Side-chain preferences of a nanobody against a Marvinvirus DNA-binding protein

The surface covered by the nanobody belonged to a helix-turn-helix DNA-binding protein from Marvinvirus. It combined helices, short strands and loops, with acidic side chains lying among hydrophobic ones. All structures and binding effects described here were computed, and none was measured in a laboratory.

The target sequence was: MGADQYPEFKKITEPVFADVEAIVMMARDRYYLPLKAVERRVAAHLMHRSGMCYQEIAEVMRVRKRSVERYLEHPVPPIYDIDENGQRVSVSIETLTNMSVEVDTIAV

The starting binder sequence was: QVKLEESGGGSVQTGGSLRLTCAASGRTNIFFSIGWFRQAPGKEREFVSGINLIYESTGYADSVKGRFTISRDNAKNTVDLQMNSLKPEDTAIYYCAASSDVKFKTDPADYDYWGQGTQVTVSS

The two are predicted to dock like this:
Amino acid sequence: MGADQYPEFKKITEPVFADVEAIVMMARDRYYLPLKAVERRVAAHLMHRSGMCYQEIAEVMRVRKRSVERYLEHPVPPIYDIDENGQRVSVSIETLTNMSVEVDTIAV
Amino acid sequence: QVKLEESGGGSVQTGGSLRLTCAASGRTNIFFSIGWFRQAPGKEREFVSGINLIYESTGYADSVKGRFTISRDNAKNTVDLQMNSLKPEDTAIYYCAASSDVKFKTDPADYDYWGQGTQVTVSS
Repeated sequence: MGADQYPEFKKITEPVFADVEAIVMMARDRYYLPLKAVERRVAAHLMHRSGMCYQEIAEVMRVRKRSVERYLEHPVPPIYDIDENGQRVSVSIETLTNMSVEVDTIAV
Repeated sequence: QVKLEESGGGSVQTGGSLRLTCAASGRTNIFFSIGWFRQAPGKEREFVSGINLIYESTGYADSVKGRFTISRDNAKNTVDLQMNSLKPEDTAIYYCAASSDVKFKTDPADYDYWGQGTQVTVSS
């Protein structure tokens, strides 16, 4: 009987640069952009959180519905953006959700 | 559905100070950056200062760096421009503008919503 299997060190997901303005443009404005893989996954999550179904997301992103399914099976990774002064800014999924949802303001 | 209103303009002598306020109302959750612009008679509208409402980063035109400070008051839903050490060259109509872009831009064409403007006059 073997000794305990050594646990593999789980990789800590390091933050990945993502162009938040481009992500929001796709997710909020439904404007197609040729995003890189991490940005597409984030955009798909944002559109899904906003209430879009997989087929609608696939149409906006110009991908197959199966690709949307794969994007949504993986969690949103930690991301950072670069601000107007060249500084890194960590961006949470909650912040992205707030920027990407077209929510009508209730009349004041 | 977004309304921007500038206030705080007026006349002041060289070396004086003024504080402009941009108050936003209506559908304010759709814009993420605010810019201050100014237009002197016979000149084009030019960028003065900007603020990213999400990242809180700020920026300034070279001509106003060190004299002007942009800030945000979340409680009042306002963005202020503190203008110190004013010069006659600062005389202009000042406009606040809002953009749905995450990052503020220096080109007026990138801004979707504009206030009516407030006059700032700096006398010798």

Residues were numbered sequentially along each chain, without an antibody numbering scheme. Each mutant was built on the best design so far, called the baseline, and compared with it. Only mutations that improved on the baseline were carried forward.

The predicted outcome of Gly26 to Thr with Ser100 to Trp was a loss of binding. In CDR1, Thr26 merely brushed the target's Val103, Asp104 and Thr105. In CDR3, Trp100 kept serine's backbone hydrogen bond to the target's Arg28 and added packing against it. These contacts did not explain the loss.

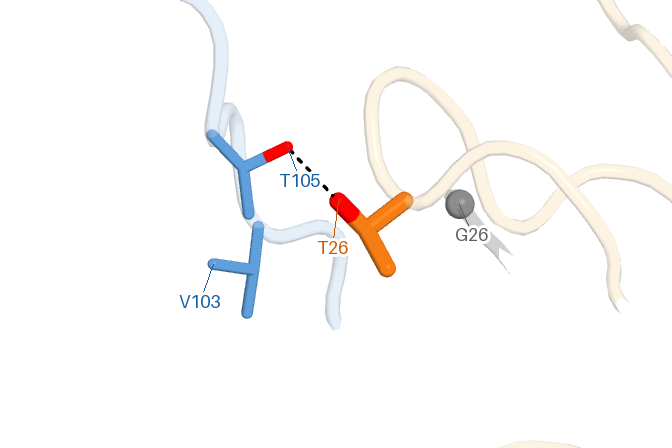
Gly26 to Thr near the target's Val103 and Thr105, with the old side chain in gray, the new in orange and target residues in blue. These views use one predicted model apiece and draw its polar contacts as dashes; the description keeps to bonds found in a majority of the models.

When Arg27 to Ala and Asn29 to Tyr were applied in CDR1, modelled binding weakened greatly. Alanine gave up the salt bridge to the target's Asp104, while Tyr29 lay against the target's Ile106. The binder shifted, and CDR3 lost backbone hydrogen bonds to the target's Glu21 and a salt bridge to its Asp81.

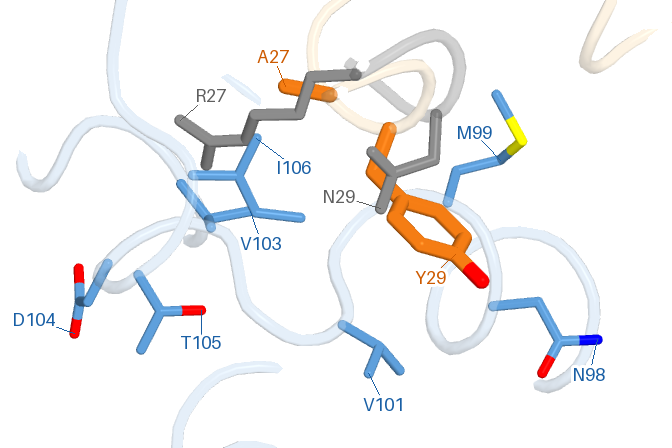
Asn29 to Tyr and Arg27 to Ala, with the target's Val103, Asp104 and Ile106.

With Tyr55 to Asp introduced in CDR2, binding was expected to fall sharply. Tyrosine had hydrogen-bonded to the target's Asp81 and rested against that residue, Asp83, Val89 and Val91. The mutant could not be placed reliably, probably because aspartate removed the ring and set a negative charge beside acidic residues.

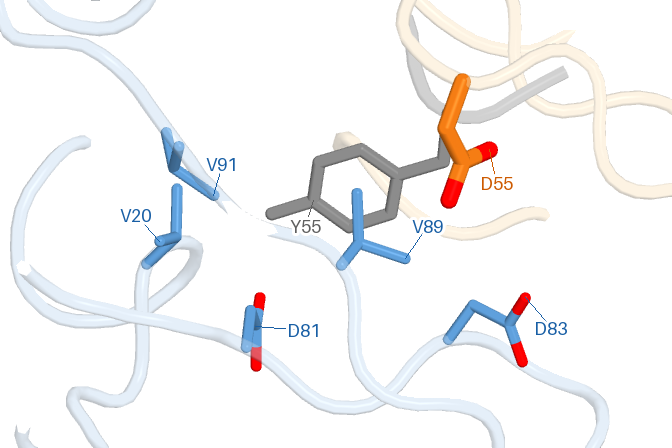
Tyr55 to Asp, overlaid on the baseline pose, with the target's Asp81, Asp83, Val89 and Val91.

The mutant carrying Arg27 to Lys and Ser100 to Ala roughly matched the baseline in predicted binding. Lys27 exchanged the salt bridge to the target's Asp104 for packing against its Val103 and Ile106, and Ala100 only grazed the target's Arg28. Neither original polar contact therefore seemed indispensable.

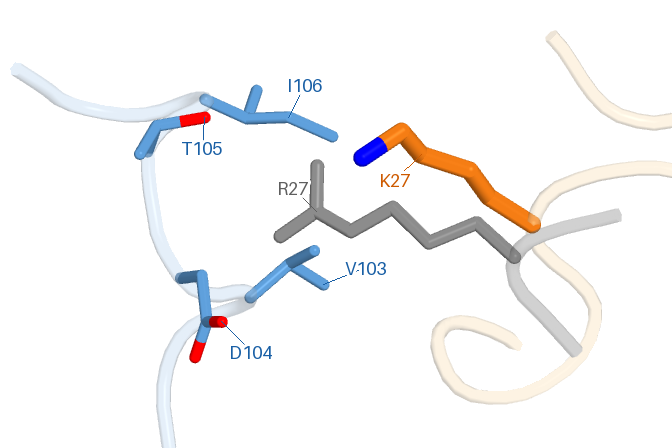
Arg27 to Lys beside the target's Val103, Asp104 and Ile106.

The computed outcome of Val102 to Arg in CDR3 was a large loss of binding. Valine had packed against the target's Glu21 and Met99, with a backbone hydrogen bond to Glu21. No dependable pose emerged for arginine, suggesting that a long, charged side chain fitted poorly despite the nearby glutamate.

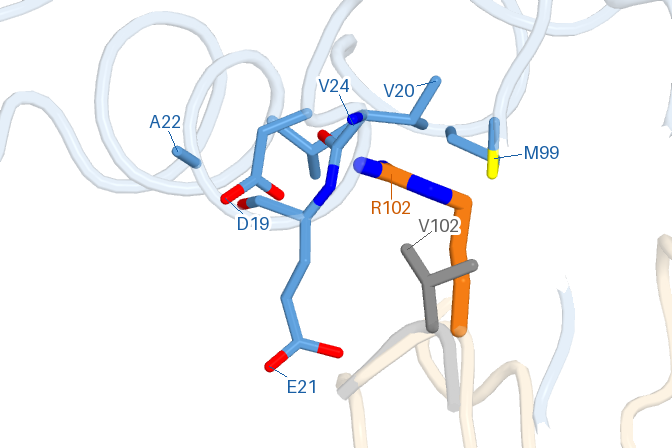
Val102 to Arg, overlaid on the baseline pose, with the target's Val20, Glu21 and Met99.

When Gly26 to Phe, Phe104 to Trp and Thr106 to Lys were applied, predicted binding weakened. Phe26 packed against the target's Asp104 and Thr105, Trp104 retained phenylalanine's packing and backbone hydrogen bond with the target's Glu84, and Lys106 found no lasting partner. The binder moved, but this mutant could not show which mutation was responsible.

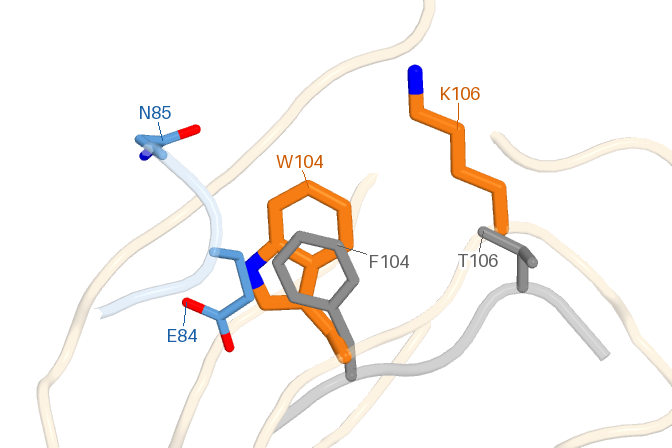
Phe104 to Trp and Thr106 to Lys, with the target's Glu84 and Asn85.

Introducing Ile54 to Val and Tyr55 to Gln was predicted to weaken binding severely. Ile54 had packed against the target's Met99, and the mutant had no credible pose. Glutamine was neutral, so if it contributed, loss of the ring mattered even without charge repulsion, although the shorter valine could also have been responsible.

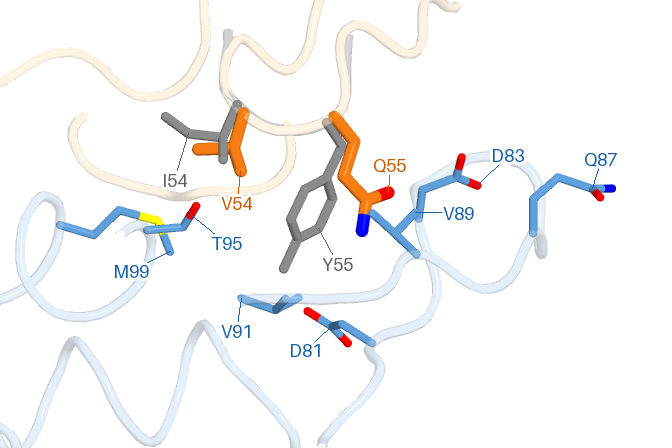
Tyr55 to Gln and Ile54 to Val, overlaid on the baseline pose, with the target's Asp81, Val89, Val91 and Met99.

The mutant carrying Asp112 to Gln outperformed the baseline in modelled binding and replaced it. Neither side chain at this CDR3 position made steady contact with the target, so the contacts offered no explanation. Removing a negative charge might have eased the approach to an acidic surface, or altered the loop's conformation.

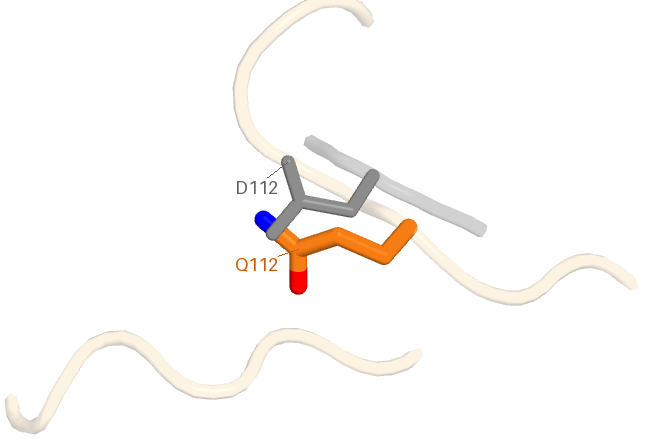
Asp112 to Gln, with no target residue close enough to be drawn.

The predicted outcome of Phe32 to Gln, Ser100 to Thr and Lys105 to Arg was a large loss of binding. The original residues had respectively packed against the target's Met99, hydrogen-bonded through the backbone to its Arg28 and formed a salt bridge with its Glu21. No reliable pose remained. Losing the ring beside Met99 was a plausible cause, but was not tested alone.

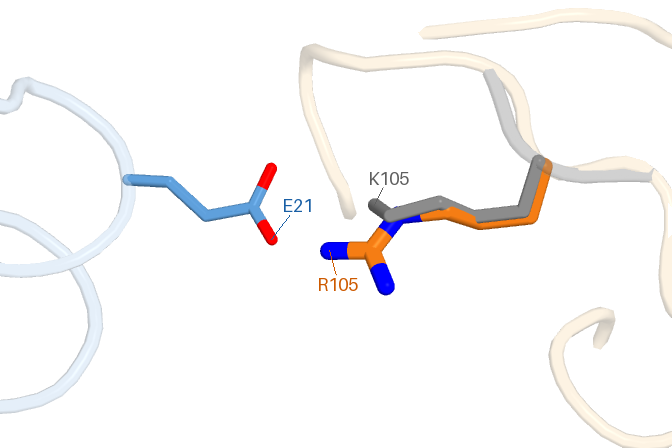
Lys105 to Arg, overlaid on the baseline pose, with the target's Glu21.

When Asn29 to Val, Phe32 to Tyr and Lys103 to Tyr were applied, computed binding weakened greatly. Val29 made little contact, while Tyr32 reached the target's Val24 and Arg28 and hydrogen-bonded to its Met99 backbone. Lys103 had formed a salt bridge with the target's Asp81 and a hydrogen bond to its Ile82 backbone. Tyr103 could hydrogen-bond to Asp81 but lacked the complementary charge, which may have contributed as the pose shifted.

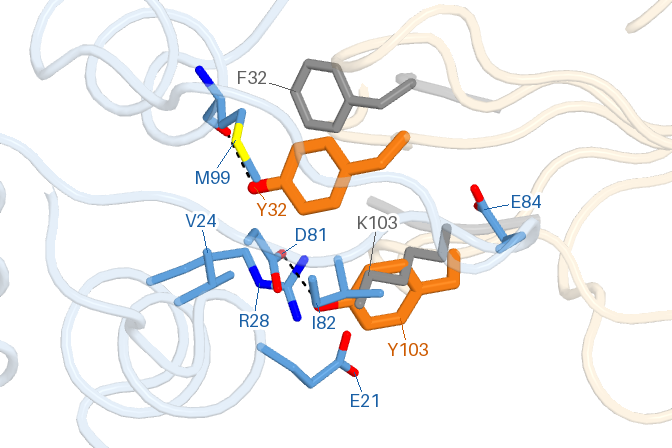
Lys103 to Tyr and Phe32 to Tyr, with the target's Val24, Arg28, Asp81, Glu84 and Met99.

With Asp101 to Ile and Thr106 to Lys introduced in CDR3, binding was expected to weaken. Isoleucine removed a like charge beside the target's Glu21, and Lys106 made no stable contact. However, the binder moved, losing the backbone hydrogen bond from its Lys103 and the salt bridge from its Lys105 to that glutamate.

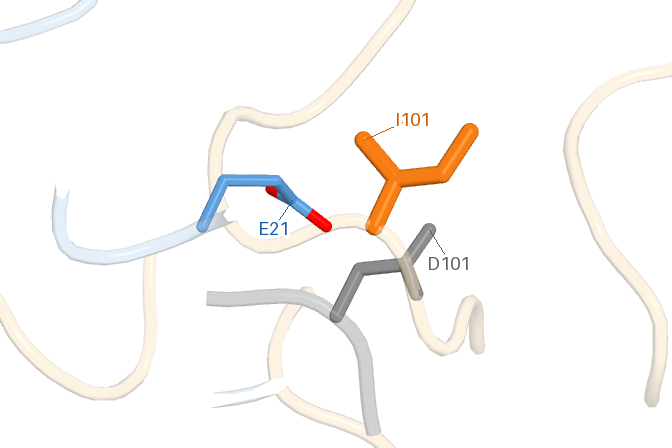
Asp101 to Ile beside the target's Glu21.

The mutant carrying Ile54 to Leu, Ser57 to Pro and Lys105 to Asn fell far below the baseline in predicted binding. Ser57 had packed against the target's Asp83 and hydrogen-bonded to its Glu84. Proline lacked the hydroxyl and might have distorted CDR2, while asparagine lacked the charge to pair with the target's Glu21. With no trustworthy pose, these effects could not be separated from that of Leu54.

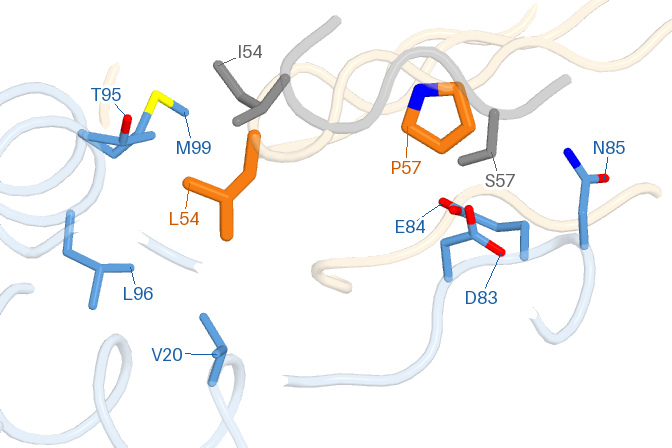
Ser57 to Pro and Ile54 to Leu, overlaid on the baseline pose, with the target's Asp83, Glu84 and Met99.

The modelled outcome of Phe104 to Trp alone was a large loss of binding. Tryptophan again preserved the contacts with the target's Glu84, but the binder shifted, breaking the salt bridges from its Lys103 and Lys105 to the target's Asp81 and Glu21. The larger ring apparently displaced its neighbors, and may also have burdened the earlier mutant that contained it.

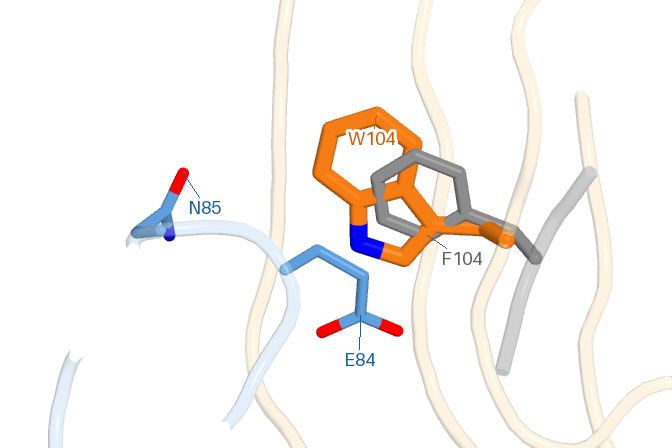
Phe104 to Trp beside the target's Glu84 and Asn85.

When Gly26 to Phe and Val102 to Leu were applied, predicted binding strengthened, and both entered the baseline. Leucine extended valine's packing to the target's Val20, plausibly filling the space better, while Phe26 lightly touched the target's Ile106. The binder's Asn29 gained a backbone hydrogen bond to the target's Arg28, although its Lys103 and Lys105 lost their bonds to the target's Glu21. The gain belonged to the pair.

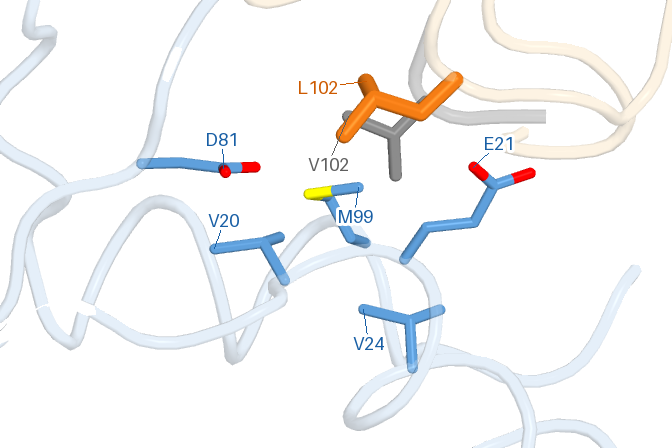
Val102 to Leu among the target's Val20, Glu21, Val24 and Met99.

Introducing Phe31 to Ile, Asp101 to Ile and Thr106 to Lys was predicted to improve binding, and this mutant became the baseline. Ile101 removed the like charge near the target's Glu21, Ile31 and Lys106 had no steady contacts, and the binder's Asn29 gained packing against the target's Val101 and Glu102. Ile101 and Lys106 had been unfavorable together earlier, so the difference presumably lay in Ile31 or the changed baseline.

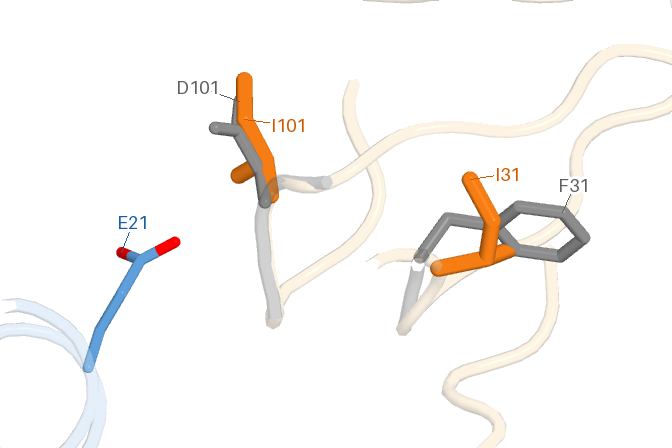
Asp101 to Ile and Phe31 to Ile, with the target's Glu21.

The mutant carrying Phe26 to Asn and Ile54 to Thr underperformed the baseline in computed binding. Phe26 had by then settled against the target's Ile106, a contact that asparagine lost, and Thr54 only skimmed the target's Met99. The binder's Asn29 and Leu102 also lost backbone hydrogen bonds. Smaller, polar side chains seemed a poor match for these hydrophobic partners.

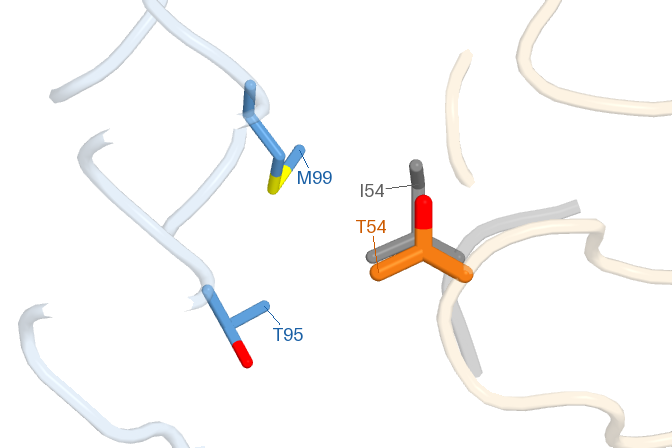
Ile54 to Thr near the target's Thr95 and Met99.

The predicted outcome of Asn29 to Phe, Tyr55 to Val and Thr58 to Asn was a large loss of binding. Asn29 had nestled against the target's Arg28 and Met99 through Glu102, hydrogen-bonding to its Ser100 backbone, and Thr58 had made a backbone hydrogen bond to the target's Asn85. The mutant had no convincing pose. Crowding by Phe29 or loss of the Tyr55 ring could each have accounted for this.

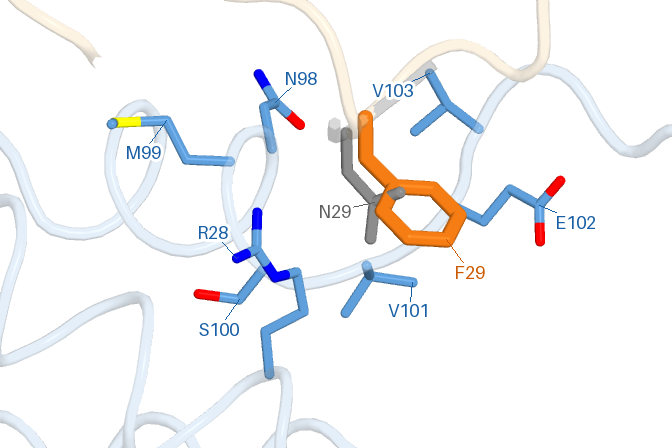
Asn29 to Phe, overlaid on the baseline pose, with the target's Arg28, Met99, Ser100, Val101 and Glu102.

When Leu102 to Ser was applied, modelled binding weakened greatly. Serine abandoned the packing against the target's Val20 and Met99 and scarcely reached its Glu21. The binder shifted, and its Asn29 lost several contacts. Together with the arginine mutant, this suggested that the position needed moderate hydrophobic bulk.

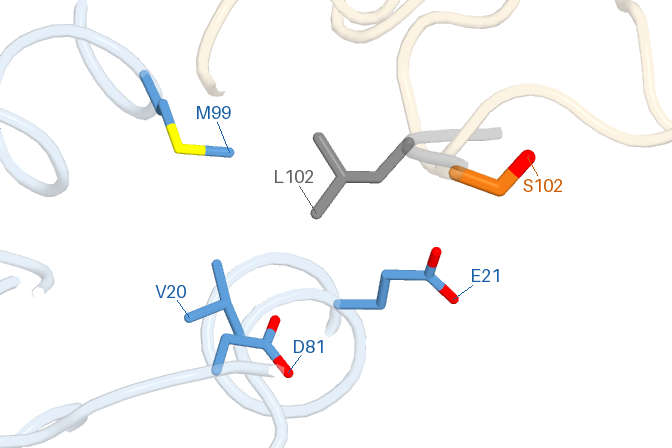
Leu102 to Ser among the target's Val20, Glu21 and Met99.

The best design overall combined Gly26 to Phe, Phe31 to Ile, Asp101 to Ile, Val102 to Leu, Thr106 to Lys and Asp112 to Gln. It was predicted to bind far better than the starting binder, with a confidently modelled interface.

Its sequence was: QVKLEESGGGSVQTGGSLRLTCAASFRTNIIFSIGWFRQAPGKEREFVSGINLIYESTGYADSVKGRFTISRDNAKNTVDLQMNSLKPEDTAIYYCAASSILKFKKDPADYQYWGQGTQVTVSS

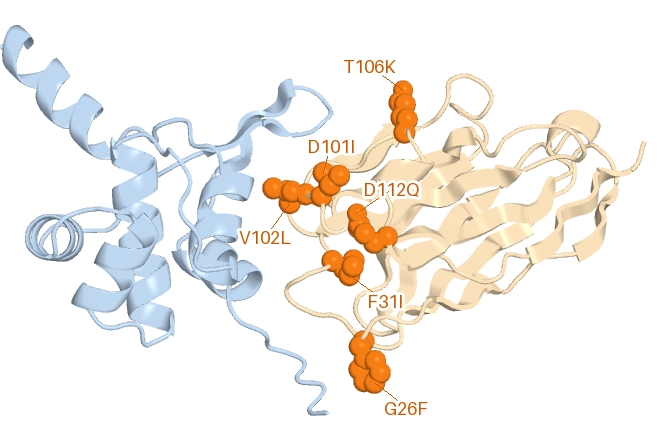
The final complex, with the target in pale blue, the binder in pale orange and side chains differing from the start as orange spheres.

Taken together, the predictions favored hydrophobic cover for the target's Met99, supplied by the binder's Phe32, Ile54 and Leu102, with the leucine also reaching the target's Val20. On the acidic stretch, they favored Tyr55 spanning the target's Asp81, Val89 and Val91, the positive charge of Lys103 at its Asp81, and Phe104 with the small, polar Asn52 and Ser57 around its Glu84. In CDR1, the best design placed a compact hydrogen-bonding Asn29 beside the target's Arg28 and Ser100, and Phe26 against its Ile106. Lower negative charge on CDR3 also appeared helpful, although only Asp112 to Gln was tested alone.

The clearest changes to avoid in the binder were aspartate at position 55, arginine or serine at 102, and tryptophan at 104. Every mutant replacing Asn29, Phe32, Ile54 or Lys103 also fared worse, though always alongside other mutations. Overall, the predictions favored side chains that fitted the available space without displacing the binder, since added contacts did not rescue the mutants whose pose had shifted.